# A nanobody against a DUF4258 domain-containing protein

How do you grip a surface that offers grease and charge side by side? Our target, a DUF4258 domain-containing protein from the Parcubacteria group, poses that problem. Its strands display isoleucines, a tyrosine and scattered acids, while a neighboring helix presents histidine and arginines. A binder has to cover the nonpolar parts without leaving polar groups stripped of water and unpartnered.

Here is the target: MIIFTNHALKRMRERKVSRAQVLETIKNPEIEIVEDGNIKLARRGFAGKSLEVAIENGGNKTIVITLYWL

And here is the starting nanobody: QVQLVESGGGSVQPGESLRLSCQASGRGFRIIEMAWYRQAPGKQRELVARIMITGHTEYGDSAWGRFTISRDNTRNTVYLQMTSLNVEDTAVYYCNGYAFKRGPYAEDYNYWGRGTQVTVSS

A model of the two together, with the target as the first chain:
């Protein structure tokens, strides 16, 4: 179950990131980086740009914290 | 729970530089994103620059390559190096932090500092 924070939804609008791009990045990341704690950065390319999505996994939930183009 | 304290503002002449600092303090939160915004009299608050925990940056139109945001994670401090200042840069500069609290609910909080005045005049 994937949950978007209000912050993540705001950044998606501002940065023109679709829900499909976020979900594909989480589901099929090309690169994952573990930050401190349970926060992970998932990275995947789309048409010459890379999307990075910050998530936290908690049991049966994945929380989308933020995202940005690299 | 999180406090943001700005410093480094002041009065300068056109063409001069200033470095703003913002120190974040608090427990139980992870600060994922920090930013500088500014507000000139009679204008809406606008983004100047953002920096993520990984060092990734974004700049608002007002920066125009003259401003550099940086972050010292060991001190929980964000900096804004401003160069080639002009009168249009006169504003109150606010530090903003996005904090994520770990837990069963996706709790996120934005914090704002009180602001620091930057005045550019001859």

Numbering runs sequentially along each chain, without an antibody scheme. Nothing here is measured: the structures are computed, and each substitution's effect is inferred from a prediction of the interface. We compare every mutant with the working design, the best one so far.

## Around the rim of the site

Here's what T54I does to predicted affinity: it leaves it about the same. In the binder's CDR2, T54 rests against the target's L41 and hydrogen-bonds to its Y68. Isoleucine keeps the L41 contact but has no hydroxyl, so that bond appears dispensable. We keep threonine.

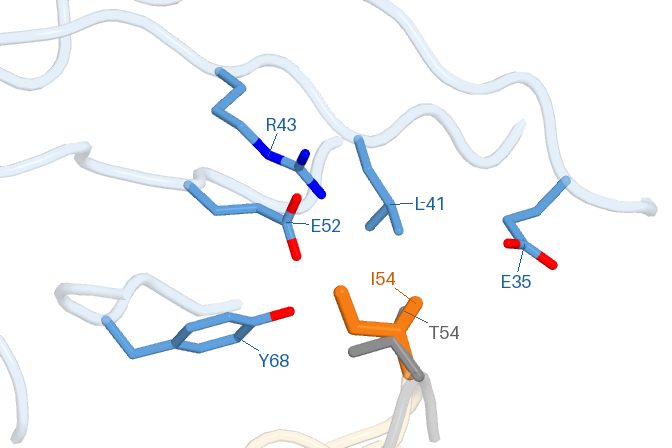
T54I near the target's L41 and Y68, with the old side chain gray, the new one orange and target residues blue. Only one of the repeated predictions is pictured each time, with dashes for its possible hydrogen bonds; some don't hold up in repeat predictions, and the text doesn't count them.

For the CDR3 mutant N110T, modelled binding is on par with the working design. Neither asparagine nor threonine makes lasting contact with the target, so there is little to gain or lose. N110 stays.

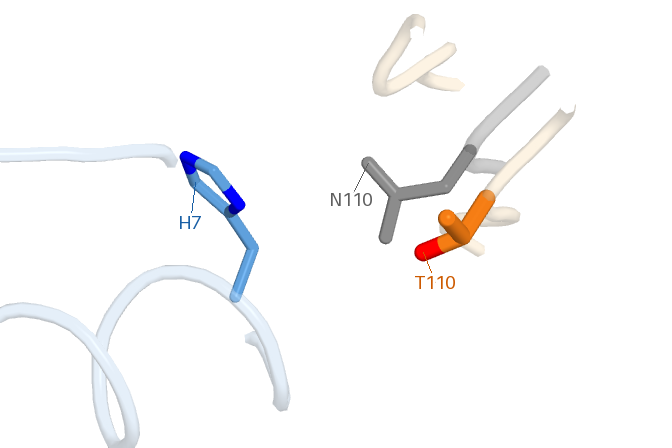
N110T, shown with the target's H7.

Given R30Y, predicted binding stays level. This CDR1 arginine lies against the target's D36 and I39 and hydrogen-bonds to the D36 backbone. Tyrosine keeps I39, leaves D36 and bonds to the target's E56 instead. It looks like an even trade, and we retain arginine.

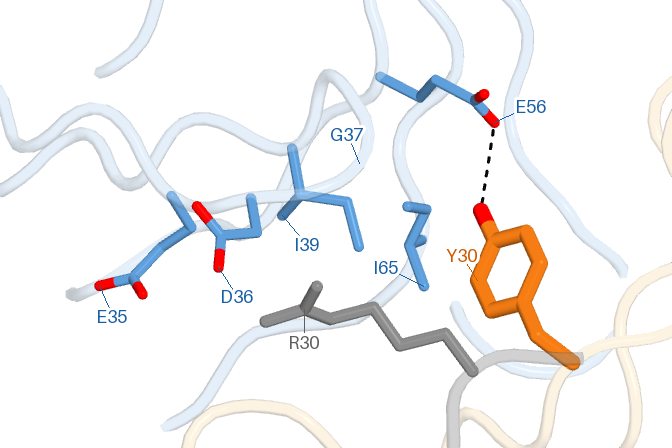
R30Y with the target's D36, I39 and E56.

## CDR2, between the helix and the strands

The computed effect of R50Q is essentially nil. The binder's R50 forms a salt bridge with the target's E14, but also sits near the like charges of its R11 and R15. Glutamine gives up the bridge and only grazes those arginines. Elsewhere, the binder's E33 gains contact and a hydrogen bond with the target's T66, and its Y98 bonds to the target's I65 backbone. Lost attraction may offset relieved repulsion. R50 remains.

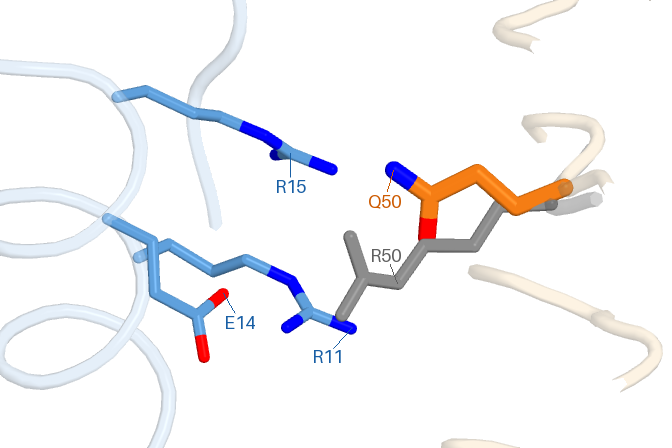
R50Q beside the target's R11, E14 and R15.

With I53F, the predicted interaction benefits. Isoleucine at this CDR2 position has no consistent partner, whereas phenylalanine settles onto the target's I39 and A54. The binder's D108 also gains contact with the target's N6. The longer, flat ring plausibly covers nonpolar strand surface that isoleucine cannot reach. This mutant becomes the working design.

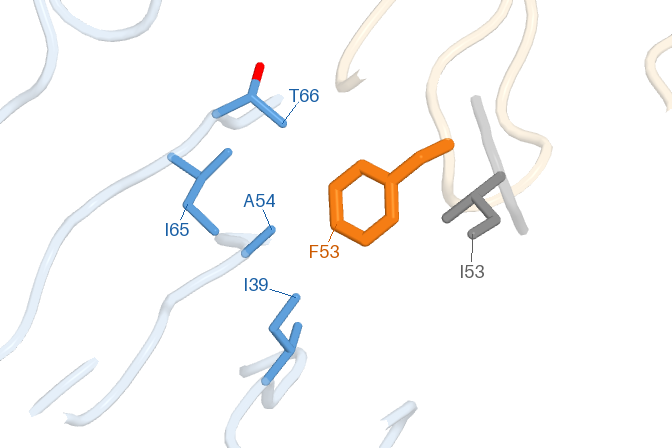
I53F with the target's I39, A54, I65 and T66.

M52A, next door, is expected to raise affinity. Methionine leans on the target's Y68, while alanine hardly reaches it, and the binder's E33 loses a hydrogen bond to the target's H7. Those losses do not explain a gain. Perhaps the smaller side chain lets the loop settle more comfortably, but that is conjecture. We carry A52 forward with F53.

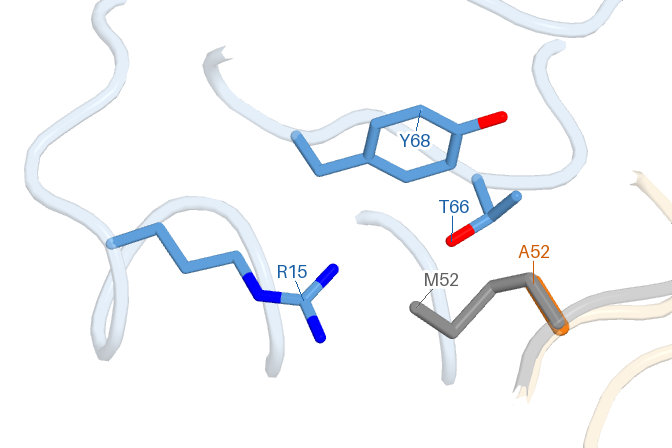
M52A near the target's R15, T66 and Y68.

## CDR3 and CDR1 along the helix

What does G103R do? It leaves predicted affinity about where it was. Neither residue at this CDR3 position holds on to the target. The binder's F53 gains the target's I65, while its P104 loses a backbone hydrogen bond to the target's K61 and its A106 leaves the target's I63. The rearrangement brings no clear advantage, so glycine stays.

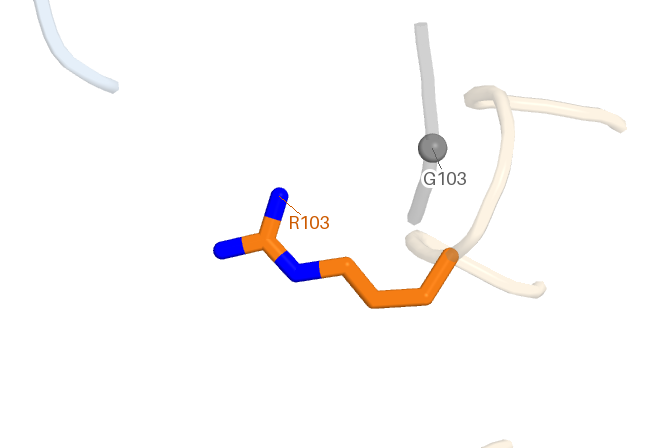
G103R, with no target residue close enough to be drawn.

The Y98Q mutant's modelled binding matches that of the working design. In CDR3, tyrosine lies against the target's H7 and hydrogen-bonds to its K10. Glutamine preserves only the H7 contact, suggesting that neither the ring nor the K10 bond is essential. We stay with tyrosine.

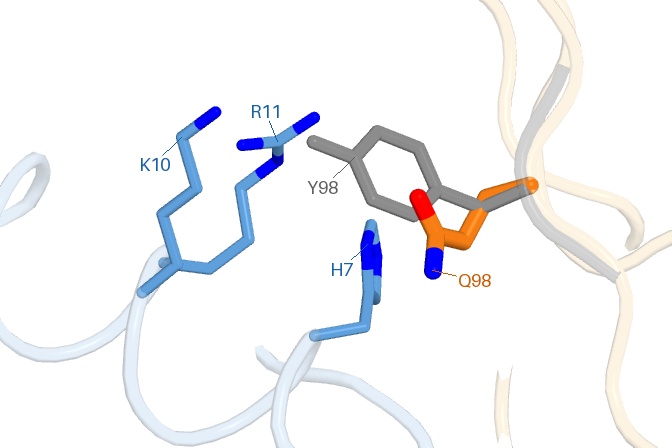
Y98Q beside the target's H7, K10 and R11.

With E33N, predicted binding drops sharply. This CDR1 glutamate touches the target's H7 and forms a salt bridge with its R11. Asparagine is shorter and neutral, and the mutant yields no trustworthy docked arrangement, so we cannot describe new contacts. The likely lesson is that this basic helix needs an acid that reaches it, though charge and length change together here. We keep E33.

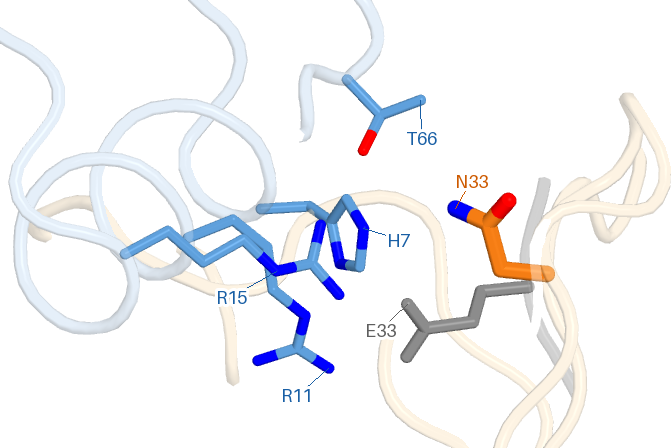
E33N laid onto the earlier design's pose, with the target's H7, R11, R15 and T66.

The computed effect of D108G is strongly unfavorable. The CDR3 aspartate sits against the target's N6 and hydrogen-bonds to the backbone of N6 and H7. Backbone NH groups at the start of a helix lack partners within it, and a carboxylate is well suited to cap them. Glycine makes no stable contact. The binder's I32 also loses the target's H7, and its P104 loses the bond to the target's K61. A missing cap could explain this wider loosening. D108 stays.

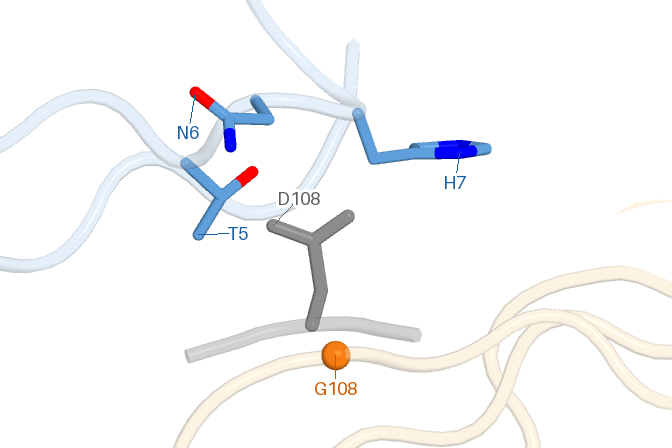
D108G at the target's T5, N6 and H7.

## The strand edge and the start of the helix

With H56D, the predicted interaction suffers. The binder's CDR2 histidine rests on the target's Y68, and aspartate still touches it, so the contacts alone do not explain the decline. A small, strongly hydrated carboxylate is probably a poorer neighbor for that aromatic face than a histidine ring. We retain H56.

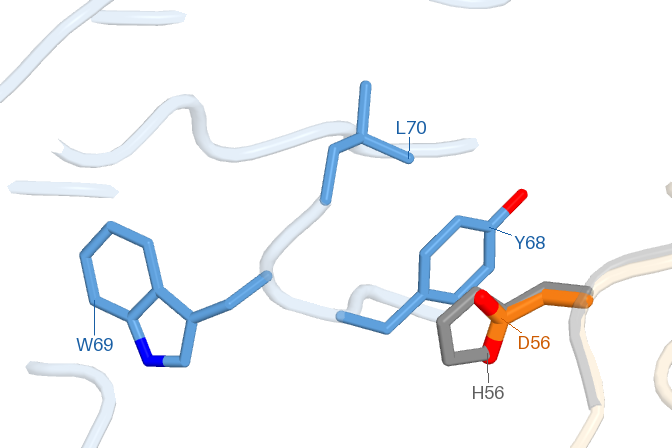
H56D beside the target's Y68, W69 and L70.

Y98D is expected to raise affinity. Aspartate gives up tyrosine's hydrogen bond to the target's K10, but stays against its H7 and now hydrogen-bonds to it. Elsewhere, the binder's R30 gains a salt bridge with the target's E56 and its F53 reaches the target's I65, while its A106 leaves the target's I63. Since glutamine made no difference, simply removing the ring is an unlikely explanation. A short acid seems to suit H7 and its basic surroundings. D98 joins F53 and A52 in the working design.

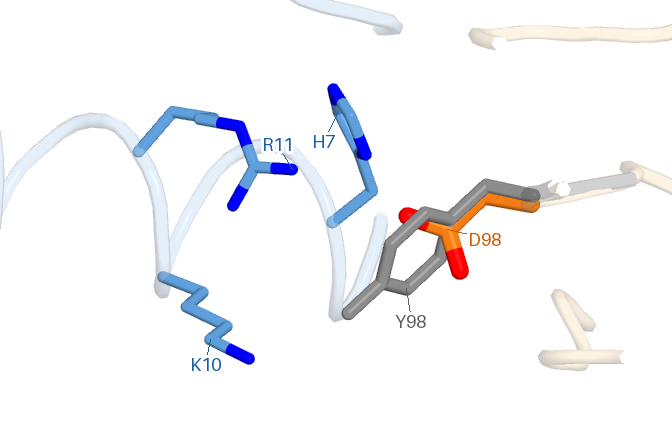
Y98D with the target's H7, K10 and R11.

Here's what D108V does: it lowers predicted affinity severely. Aspartate now contacts the target's T5 and N6 as well as bonding to the N6 and H7 backbone. Valine merely touches H7. The binder's F53, H56 and F100 gain contacts with the target's E35, L70 and E56, respectively. However, the binder's R30 and R50 lose their salt bridges, and its E33 leaves the target's H7. Nonpolar bulk apparently cannot replace the backbone bonds, and we keep aspartate.

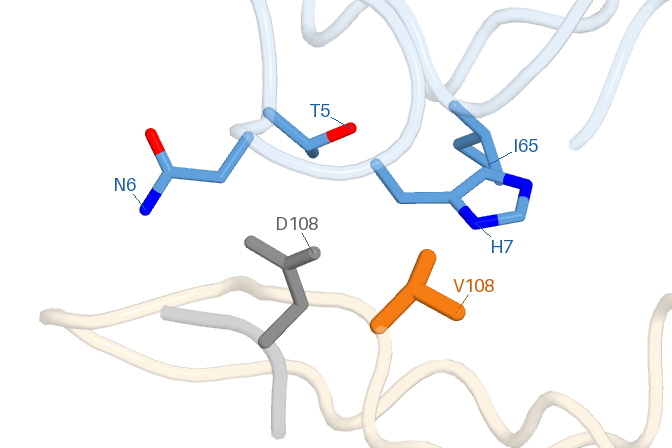
D108V with the target's T5, N6, H7 and I65.

## The strand face and its borders

For F100T, modelled binding is comparable to that of the working design. This CDR3 phenylalanine covers the target's T5 and I63, while threonine just brushes T5. Losing that much contact costs surprisingly little, a reminder that a residue can touch the target without contributing much. F100 stays, for lack of a gain.

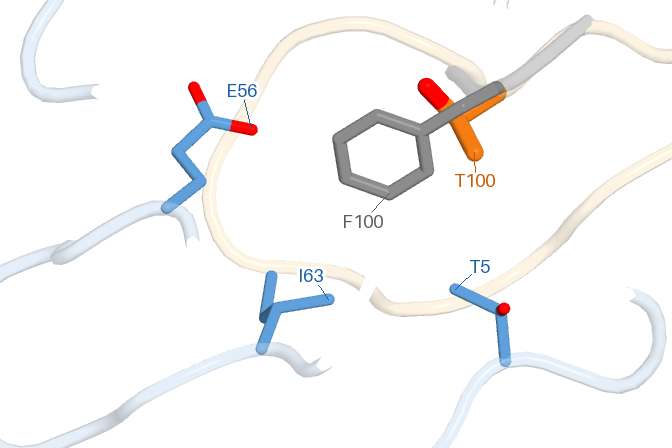
F100T near the target's T5, E56 and I63.

Given F53I, which restores the original residue, predicted binding drops. The ring's contacts with the target's I39, A54 and I65 disappear, and isoleucine again finds no regular partner. The binder's A106 regains the target's I63, but that does not compensate. The ring therefore seems to matter even with A52 and D98 present, and we keep it.

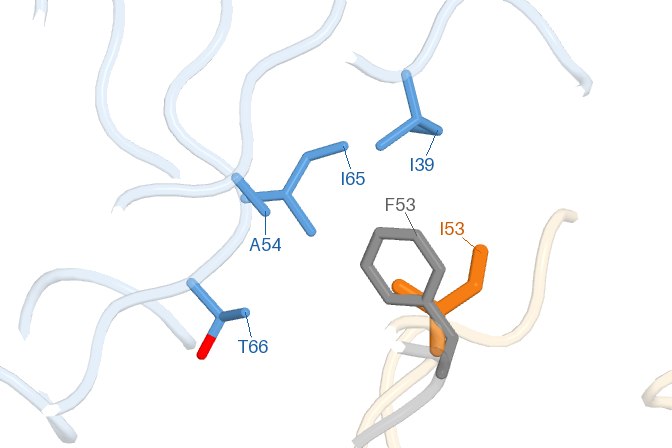
F53I over the target's I39, A54, I65 and T66.

A106P has no clear computed effect. In CDR3, alanine touches the target's T5, whereas proline touches its I63. Meanwhile, the binder's F100 moves from the target's I63 to its I65. The loop seems to exchange one small patch for another, so alanine remains.

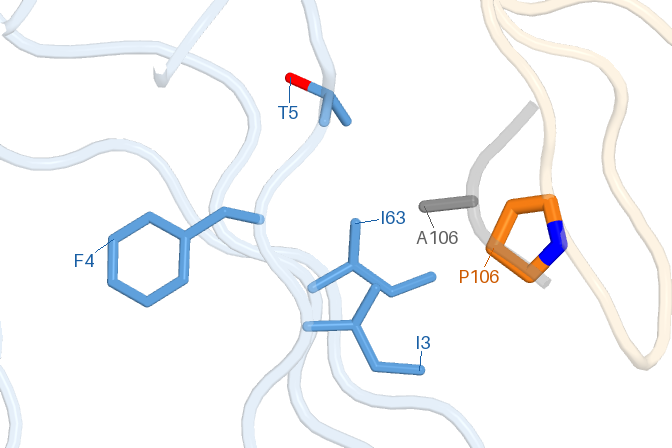
A106P with the target's I3, F4, T5 and I63.

With D108Q, the predicted interaction suffers, though less drastically than with glycine or valine. Glutamine preserves the hydrogen bonds to the target's N6 and H7 backbone, and touches N6 and H7 in place of T5 and N6. Taken together, these mutants suggest that the bonds supply much of this position's value, with aspartate's charge or shorter reach supplying the rest. D108 is retained.

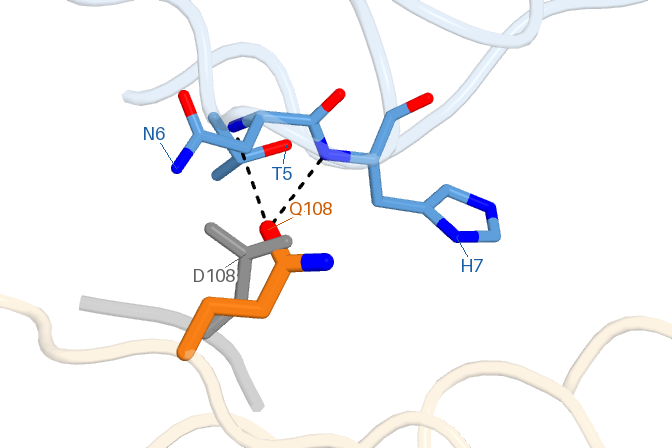
D108Q at the target's T5, N6 and H7.

A106E is expected to leave affinity roughly intact. Glutamate gives up alanine's contact with the target's T5 and only skims its K61 and I63, forming no salt bridge with the lysine. The binder's T54 loses the target's L41, and its F100 loses the target's I63. As with proline, the position appears tolerant, and we keep alanine.

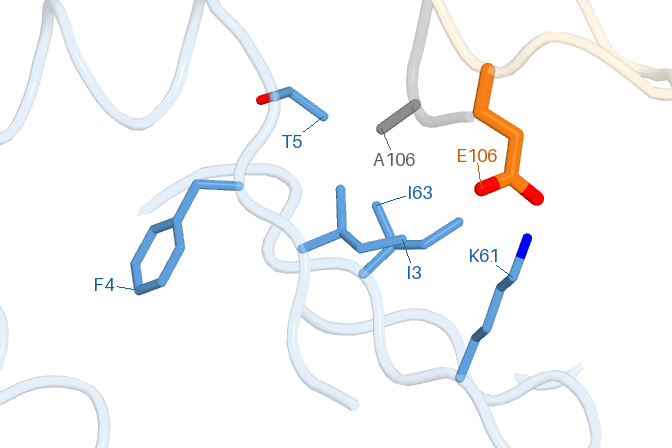
A106E near the target's T5, K61 and I63.

## The interface as a whole

The best design overall carries M52A/I53F/Y98D. Its interface is modelled with confidence, and it is predicted to bind far better than the starting nanobody.

Here is its sequence: QVQLVESGGGSVQPGESLRLSCQASGRGFRIIEMAWYRQAPGKQRELVARIAFTGHTEYGDSAWGRFTISRDNTRNTVYLQMTSLNVEDTAVYYCNGDAFKRGPYAEDYNYWGRGTQVTVSS

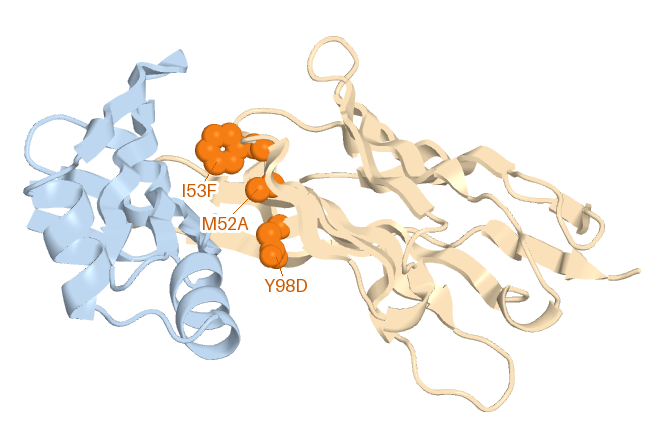
The final complex, with the target pale blue, the binder pale orange and the side chains that differ from the start as orange spheres.

So what does this target want? At the helix, the predictions favor acids: the binder's D108 against the target's N6 and H7 backbone, its E33 paired with the target's R11, and its D98 bonded to the target's H7. On the strands, they favor an aromatic ring at binder position 53, covering the target's I39, A54 and I65. Near the target's Y68, they prefer a small alanine at binder position 52 and histidine over aspartate at 56.

Binder positions 30, 50, 54, 100, 103, 106 and 110 tolerate the substitutions tried, without a predicted gain. Above all, the predictions argue against replacing E33 with a short neutral residue or D108 with one that cannot hydrogen-bond to the target's backbone. They also discourage a neutral amide at 108, an acid at 56 and giving up the ring at 53.